Designing a nanobody against a Flavobacteriales thioredoxin

The target is a thioredoxin from Flavobacteriales, or possibly one domain of that protein.

Target sequence: METNKKNQLQILDFWAPKCRACENLGLFLDQLREKYGDAFELIKINAREYEEERLKFRVMNVPTLIFLKDGDLVFRNVGFDNDIKQVIENEIMNHLPR

The site combines a helical stretch (Glu51, Glu52, Arg54 and Leu55) with loop residues Ala16 to Cys19, Ala47, Arg48 and Arg58 to Val62.

Starting nanobody: QVQLQESGGGLVQAGGSLRLSCAASGYTISTSFMGWYRQAPGKEREFVAAITKRGRTDYADSVKGRFTISRDNAKNTVYLQMNSLKPEDTAVYYCAADSLFDDEDGYWGQGTQVTVSS

This is the structural model for those sequences.
């Protein structure tokens, strides 16, 4: 087992109020959380409140989805629609613990 | 009715400087996260620089040290000072404003062409 830092996927979901695509992504991520359990950590970030995180990850638009593995960015996606759902899930599966 | 209008583009020789301006109307930049993006022919639009409402900045690695984003809240205008320009900086430059308030794809200007000759 990794010491100090788990070999775990962190998923950052940057969202804002009054954003329909953000709501849809949030619901989809909640479904993936149910399916994959504790295989990843889901961190929902209100982009209106967290300027430093937005700057760090260069988030201008919402929704923006960022995957971190051991602190390293391994996937980024801006926007959300049905076409990207399978890509997101495949990316999660690629980073599941063994 | 948000409008972002870029200006200041043009033709410049390598090593030269240009200052781009983005005047906003219908949108208050002093409370907003603002940025610049650029798009070269045949390439995807890429991040150049951003400034937060508190004045913190970030830059793409390719322009760090050469470009400076700033703003003048009294004029409701964002600037991009571009120094030591290279042919690789040739692109249409777009001003972008925080899209967090609407269901729409953010607010973008029409773009201003920057052409850097060798």
């Amino acid at each position: 087992m990794e010491t100090n830092k788990k070999n775990q996927l962190q998923i950052l979901d940057f969202w804002a109020p009054k954003c329909r695509a953000c709501e849809n992504l949030g619901l989809f991520l909640d479904q993936l959380r149910e399916k994959y359990g504790d295989a990843f950590e889901l961190i929902k970030i209100n982009a209106r409140e967290y300027e430093e995180e937005r700057l760090k990850f260069r988030v201008m638009n919402v929704p923006t989805l960022i995957f971190l593995k051991d602190g390293d960015l391994v996937f980024r996606n801006v926007g959300f629609d049905n076409d990207i759902k399978q890509v997101i899930e495949n990316e999660i599966m690629n980073h599941l613990p063994r | 009715q948000v409008q972002l209008q870029e200006s200041g583009g043009g033709l410049v020789q390598a090593g030269g400087s240009l200052r781009l301006s983005c005047a906003a109307s219908g949108y208050t930049i002093s409370t907003s996260f603002m940025g610049w993006y650029r798009q070269a022919p045949g390439k995807e639009r890429e991040f150049v620089a951003a400034i937060t409402k508190r004045g913190r900045t970030d830059y793409a690695d390719s322009v760090k040290g050469r470009f400076t984003i700033s703003r003048d809240n009294a004029k409701n205008t964002v600037y991009l000072q571009m120094n030591s320009l290279k042919p690789e900086d040739t692109a249409v430059y777009y001003c972008a404003a925080d899209s967090l308030f609407d269901d729409e794809d953010g607010y973008w200007g029409q773009g201003t062409q920057v052409t850097v000759s060798s």

All structures and binding effects here are predicted by a model, and none is an experimental result. Numbering runs sequentially along each chain, without an antibody scheme. Each mutant is made from the template, meaning the best design so far. The first template is the starting nanobody, which has no reliable placement on the target.

1. What do F33V in CDR1, D58E in CDR2 and L100S in CDR3 do together? Prediction: The mutant ranks worse. Neither it nor the template has a dependable pose, so contacts cannot explain the loss.

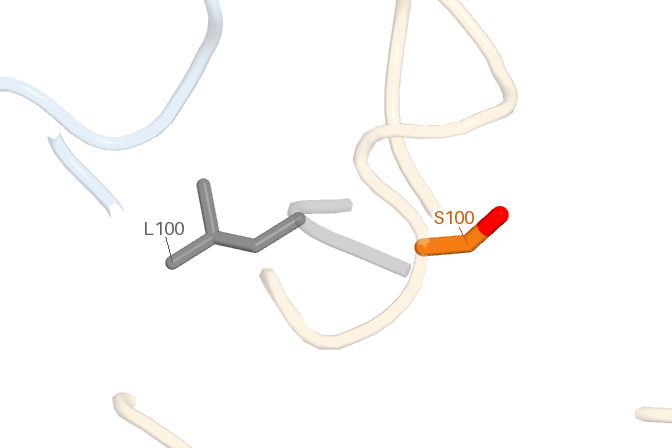
L100S is shown with the old binder laid onto the new pose, the old side chain gray and the new one orange; target residues, blue in other close-ups, are too distant to draw. The close-ups each come from a single predicted structure, whose polar contacts are dashed; the description keeps to bonds found in a majority of the models.

2. How does T57F in CDR2 fare? Prediction: The ranking is about the same. An aromatic ring in place of a small polar side chain leaves the binding mode unresolved, and the template keeps Thr57.

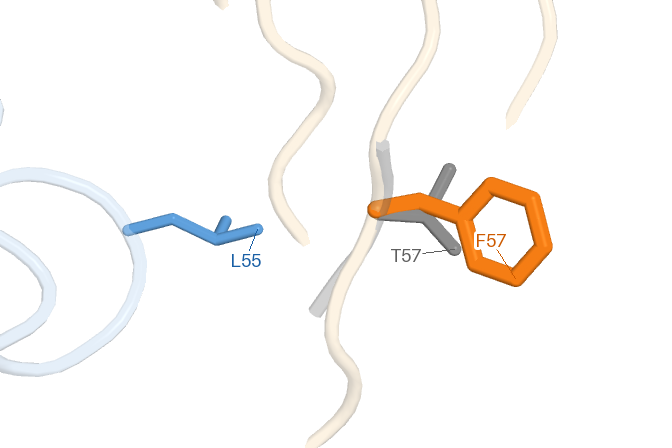
T57F is shown with target Leu55.

3. What follows from D103Y in CDR3? Prediction: The score hardly moves. Exchanging an acid for tyrosine yields no trustworthy pose, so the template stands.

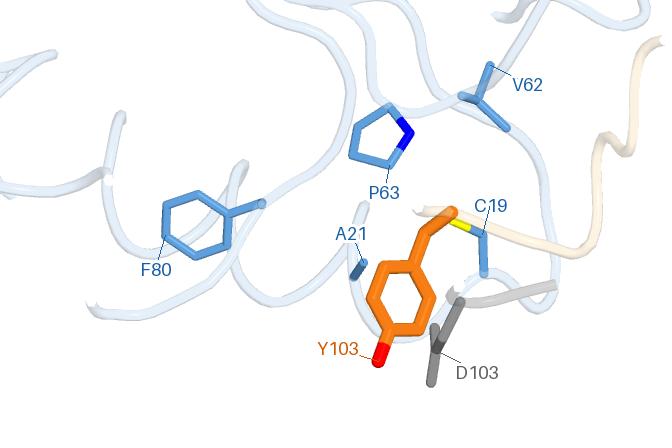
D103Y appears with target Cys19, Ala21, Val62, Pro63 and Phe80, the old binder laid onto the new pose.

4. What is the effect of F33E in CDR1? Prediction: The calculation disfavors it. A hydrophobic ring becomes a carboxylate, but with both placements uncertain, no particular contact can be blamed.

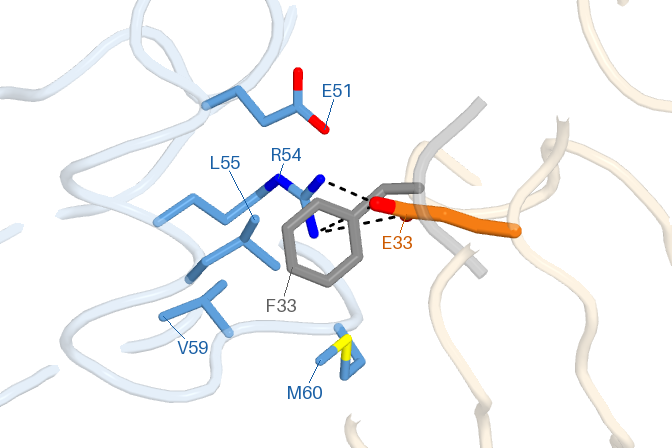
F33E is drawn with target Glu51, Arg54, Leu55, Val59 and Met60.

5. How does S99N in CDR3 compare? Prediction: It is a predicted gain and becomes the template. The nanobody now has a defined pose, although its Asn99 makes no consistent target contact. The effect may be indirect, perhaps through the shape of the loop.

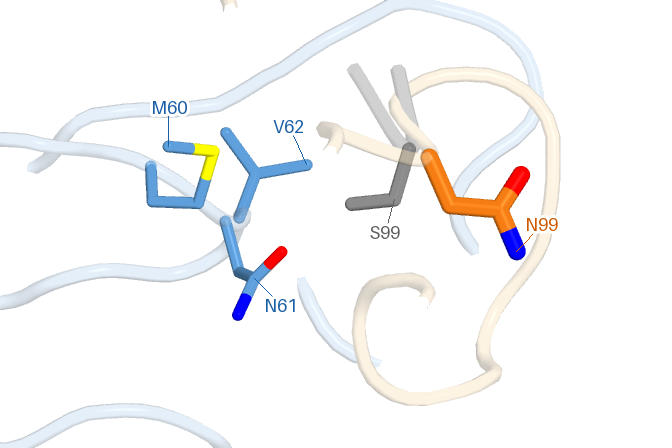
S99N is shown with target Met60, Asn61 and Val62.

6. What happens with T52Y and Y59D in CDR2 plus D105Q in CDR3? Prediction: The mutant ranks far worse. In the template, binder Thr52 hydrogen-bonds to target Glu51 and rests against it and Leu55. Binder Tyr59 has a backbone hydrogen bond with target Arg58, and binder Asp105 grazes target Asn61. The mutant has no reliable pose. Tyrosine at position 52 may crowd the helix, though that substitution is not tested alone.

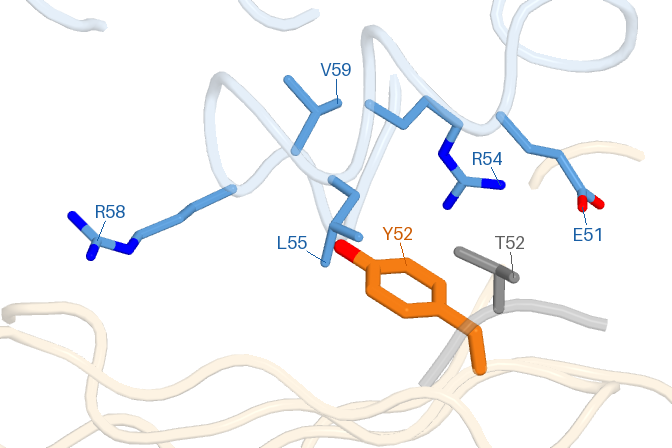
T52Y appears with target Glu51, Arg54, Leu55, Arg58 and Val59.

7. What does T57M do in CDR2? Prediction: It gives a poorer predicted binder. Binder Thr57 only brushes target Leu55, yet with methionine the placement becomes uncertain. So light a contact does not explain the result.

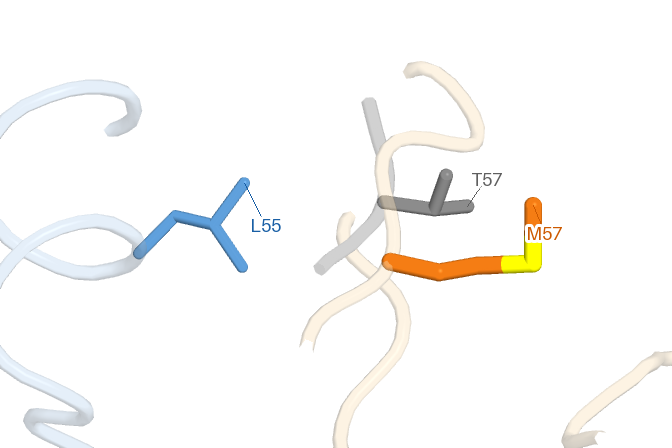
T57M is drawn with target Leu55.

8. How does G35E in CDR1 fare? Prediction: It is inferior by the score. Binder Gly35 sits just within reach of target Met60, and the mutant loses the defined pose. A carboxylate is plausibly a poor neighbor for that nonpolar side chain.

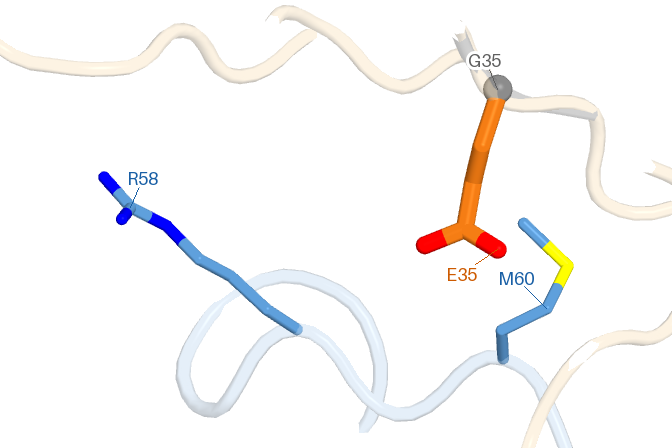
G35E is shown with target Arg58 and Met60, the mutant laid onto the template's pose.

9. What comes of F33L in CDR1 with T52R and K53G in CDR2? Prediction: The result is a large predicted loss. In the template, Phe33 lies against target Arg54, Leu55 and Met60. Binder Thr52 and Lys53 both contact and hydrogen-bond to target Glu51, the latter by a backbone bond. The mutant cannot be placed reliably, perhaps because so much of its hold on the helix changes at once.

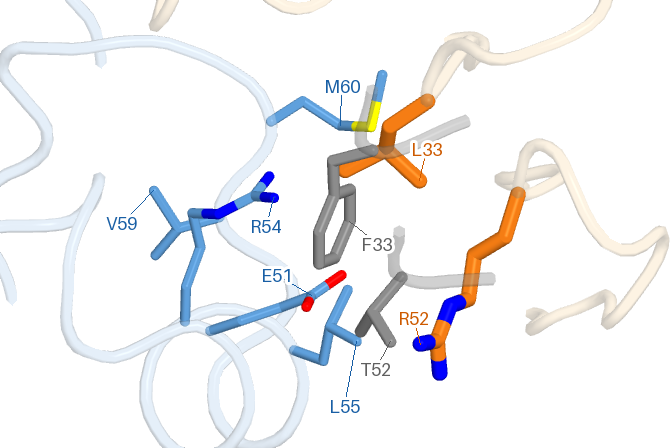
F33L and T52R appear with target Glu51, Arg54, Leu55, Val59 and Met60.

10. What is the effect of D98E in CDR3? Prediction: The calculation favors it, and it joins the template. Binder Glu98 keeps the salt bridge that aspartate makes with target Arg54 but gives up packing against Met60. Binder Asn99 gains a backbone hydrogen bond with target Asn61, and binder Asp103 meets target Ala21. The longer acid may preserve the charge pair while letting CDR3 settle against the target loops.

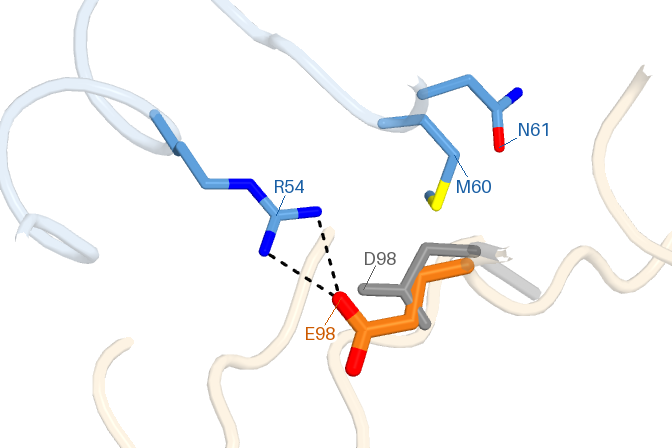
D98E is drawn with target Arg54, Met60 and Asn61.

11. How does F33Y in CDR1 compare? Prediction: It is far inferior by the score. Either ring contacts target Arg54, Leu55 and Met60, and binder Glu98 regains its packing on that methionine. However, the binder's own Arg54 loses a backbone hydrogen bond with target Glu51, and binder Arg56 stops packing against target Glu52. The added hydroxyl may shift CDR2 against the helix.

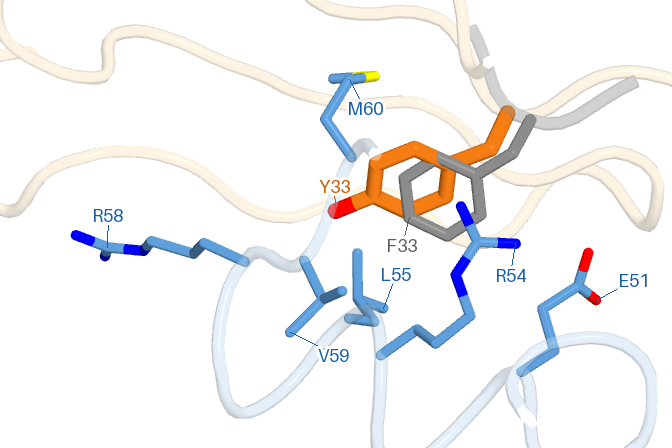
F33Y is shown with target Glu51, Arg54, Leu55, Arg58, Val59 and Met60.

12. What do G35F in CDR1 and F101E and D103G in CDR3 do together? Prediction: They give a better predicted binder, and all are carried forward. Binder Phe35 presses against target Met60, which glycine only grazes. Binder Glu101 merely brushes target Arg48, whereas phenylalanine packs against Lys18 and Arg48. Binder position 103 trades packing on target Ala21 for light contact with Cys19, Ala21, Val62 and Pro63. Elsewhere, binder Phe33 leaves target Leu55 and Met60 for Glu51, which also gains packing from binder Arg54 but loses its backbone hydrogen bond with binder Lys53. Binder Glu98 returns to target Met60. Covering methionine with a ring may help, but no single substitution can be credited.

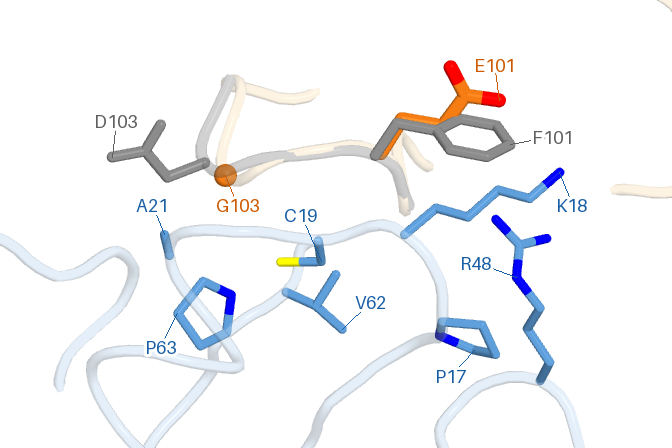
D103G and F101E appear with target Pro17, Lys18, Cys19, Ala21, Arg48, Val62 and Pro63.

13. What follows from N99W in CDR3? Prediction: The ranking is essentially level, and the template keeps Asn99. Both side chains only skim target Met60, Asn61 and Val62, so the extra bulk appears to go unused. Binder Glu101 gains packing on target Lys18 and binder Asp105 a backbone hydrogen bond with target Asn61, without net benefit.

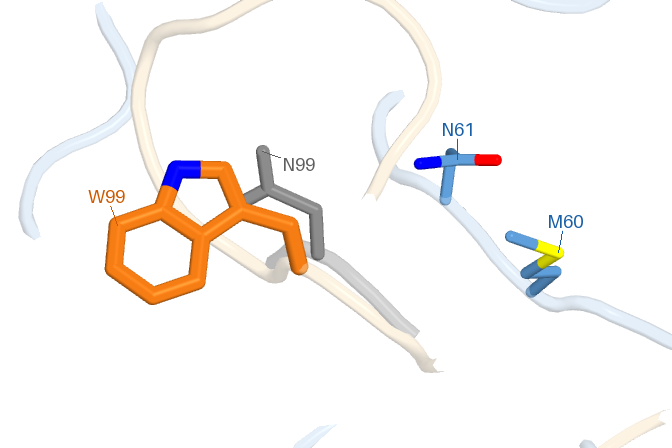
N99W is drawn with target Met60 and Asn61.

14. What does L100F do in CDR3? Prediction: The mutant ranks better and becomes the template. Binder Phe100 retains leucine's contacts with target Ala47, Arg48, Arg54, Asn61 and Val62 and also reaches Ala16, suggesting that the ring fills this pocket more completely. Binder Phe33 regains target Leu55, binder Phe35 adds target Val59, and binder Asn99 recovers its backbone hydrogen bond with target Asn61. Binder Glu98 loses its packing on target Met60.

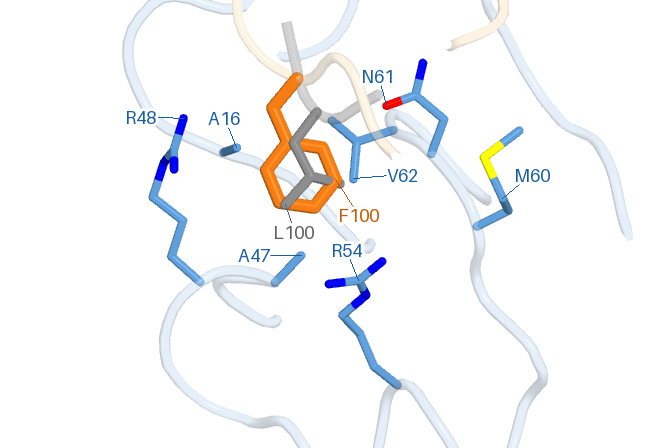
L100F is shown with target Ala16, Ala47, Arg48, Arg54, Met60, Asn61 and Val62.

15. How does F100G in CDR3 fare? Prediction: It is a predicted loss. Of the ring's packing, only a faint touch on target Arg48 remains. Binder Asn99 and Glu104 lose backbone hydrogen bonds with target Asn61, and binder Glu101 no longer packs against target Lys18. A new main-chain hydrogen bond between binder Gly103 and target Val62 apparently cannot make up for the emptied pocket.

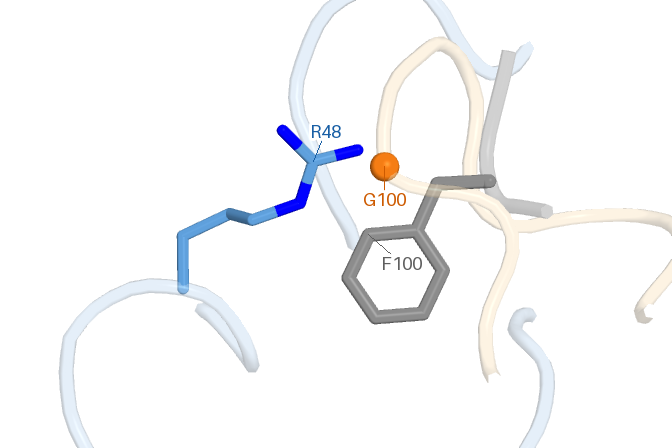
F100G appears with target Arg48, the old binder laid onto the new pose.

16. What happens with D58Y in CDR2 plus F100L and G106Y in CDR3? Prediction: The calculation strongly disfavors the mutant. In the template, Asp58 rests on target Leu55 and forms a salt bridge with target Arg58. Binder Phe100 fills its pocket, and binder Gly106 grazes target Met60 and Asn61. No dependable pose survives. The lost charge, smaller pocket residue and added bulk could each contribute.

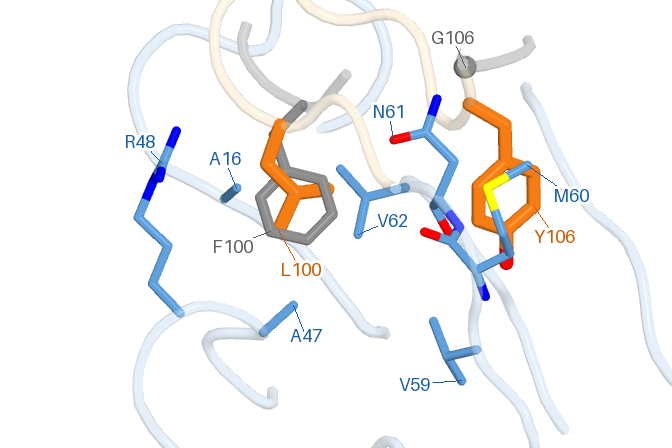
F100L and G106Y are drawn with target Ala16, Ala47, Arg48 and Val59 to Val62, the mutant laid onto the template's pose.

17. What is the effect of E101Q in CDR3? Prediction: There is no appreciable change, and the template stands. Binder Glu101 lies against target Lys18, while glutamine scarcely reaches it. That contact and the negative charge therefore seem to matter little.

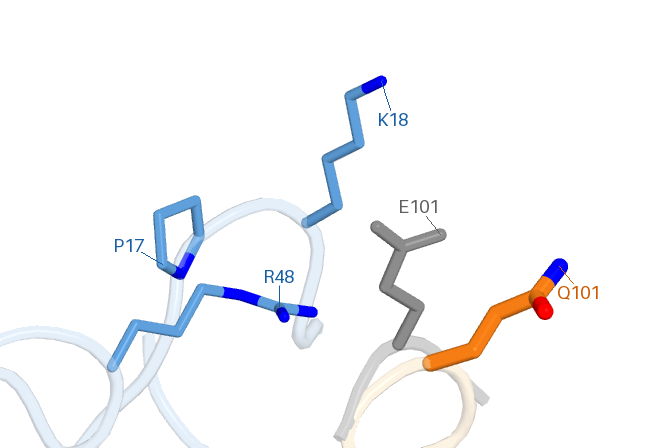
E101Q is shown with target Pro17, Lys18 and Arg48.

The best design is mutant 14, which carries G35F, D98E, S99N, L100F, F101E and D103G. It ranks far better than the start, and its interface is predicted with confidence.

Final sequence: QVQLQESGGGLVQAGGSLRLSCAASGYTISTSFMFWYRQAPGKEREFVAAITKRGRTDYADSVKGRFTISRDNAKNTVYLQMNSLKPEDTAVYYCAAENFEDGEDGYWGQGTQVTVSS

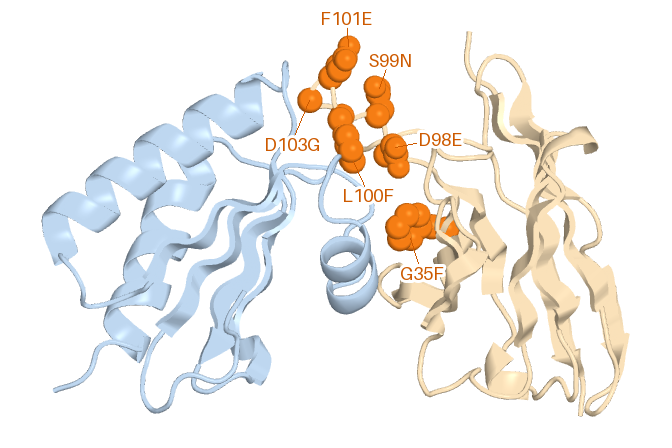
The final complex shows the target in pale blue and the binder in pale orange, with side chains that differ from the start as orange spheres.

Against this target, the predictions favor aromatic packing bordered by complementary charges. Binder position 100 prefers a large hydrophobic side chain for the pocket around target Ala16, Ala47 and Val62, with phenylalanine ahead of leucine and glycine. Position 33 favors phenylalanine against the helix. Target Met60 is covered by binder Phe35 and Ala96 and by framework residues Tyr37 and Trp108.

The modelled salt bridges join binder Glu98 to target Arg54, binder Asp58 to target Arg58, binder Lys53 to target Glu51 and binder Arg56 to target Glu52. Of these positions, only 98 is tested alone, and glutamate outranks aspartate there. Binder Thr52 rests on target Leu55, binder Phe47 and Tyr59 engage target Arg58, and binder Asn99 and Glu104 form backbone hydrogen bonds with target Asn61.

The calculation tolerates tryptophan at binder position 99 and glutamine at 101. It disfavors tyrosine or glutamate at 33, glutamate at 35, methionine at 57 and glycine at 100, as well as the tested combinations that put a bulky residue at 52 or remove the acid at 58.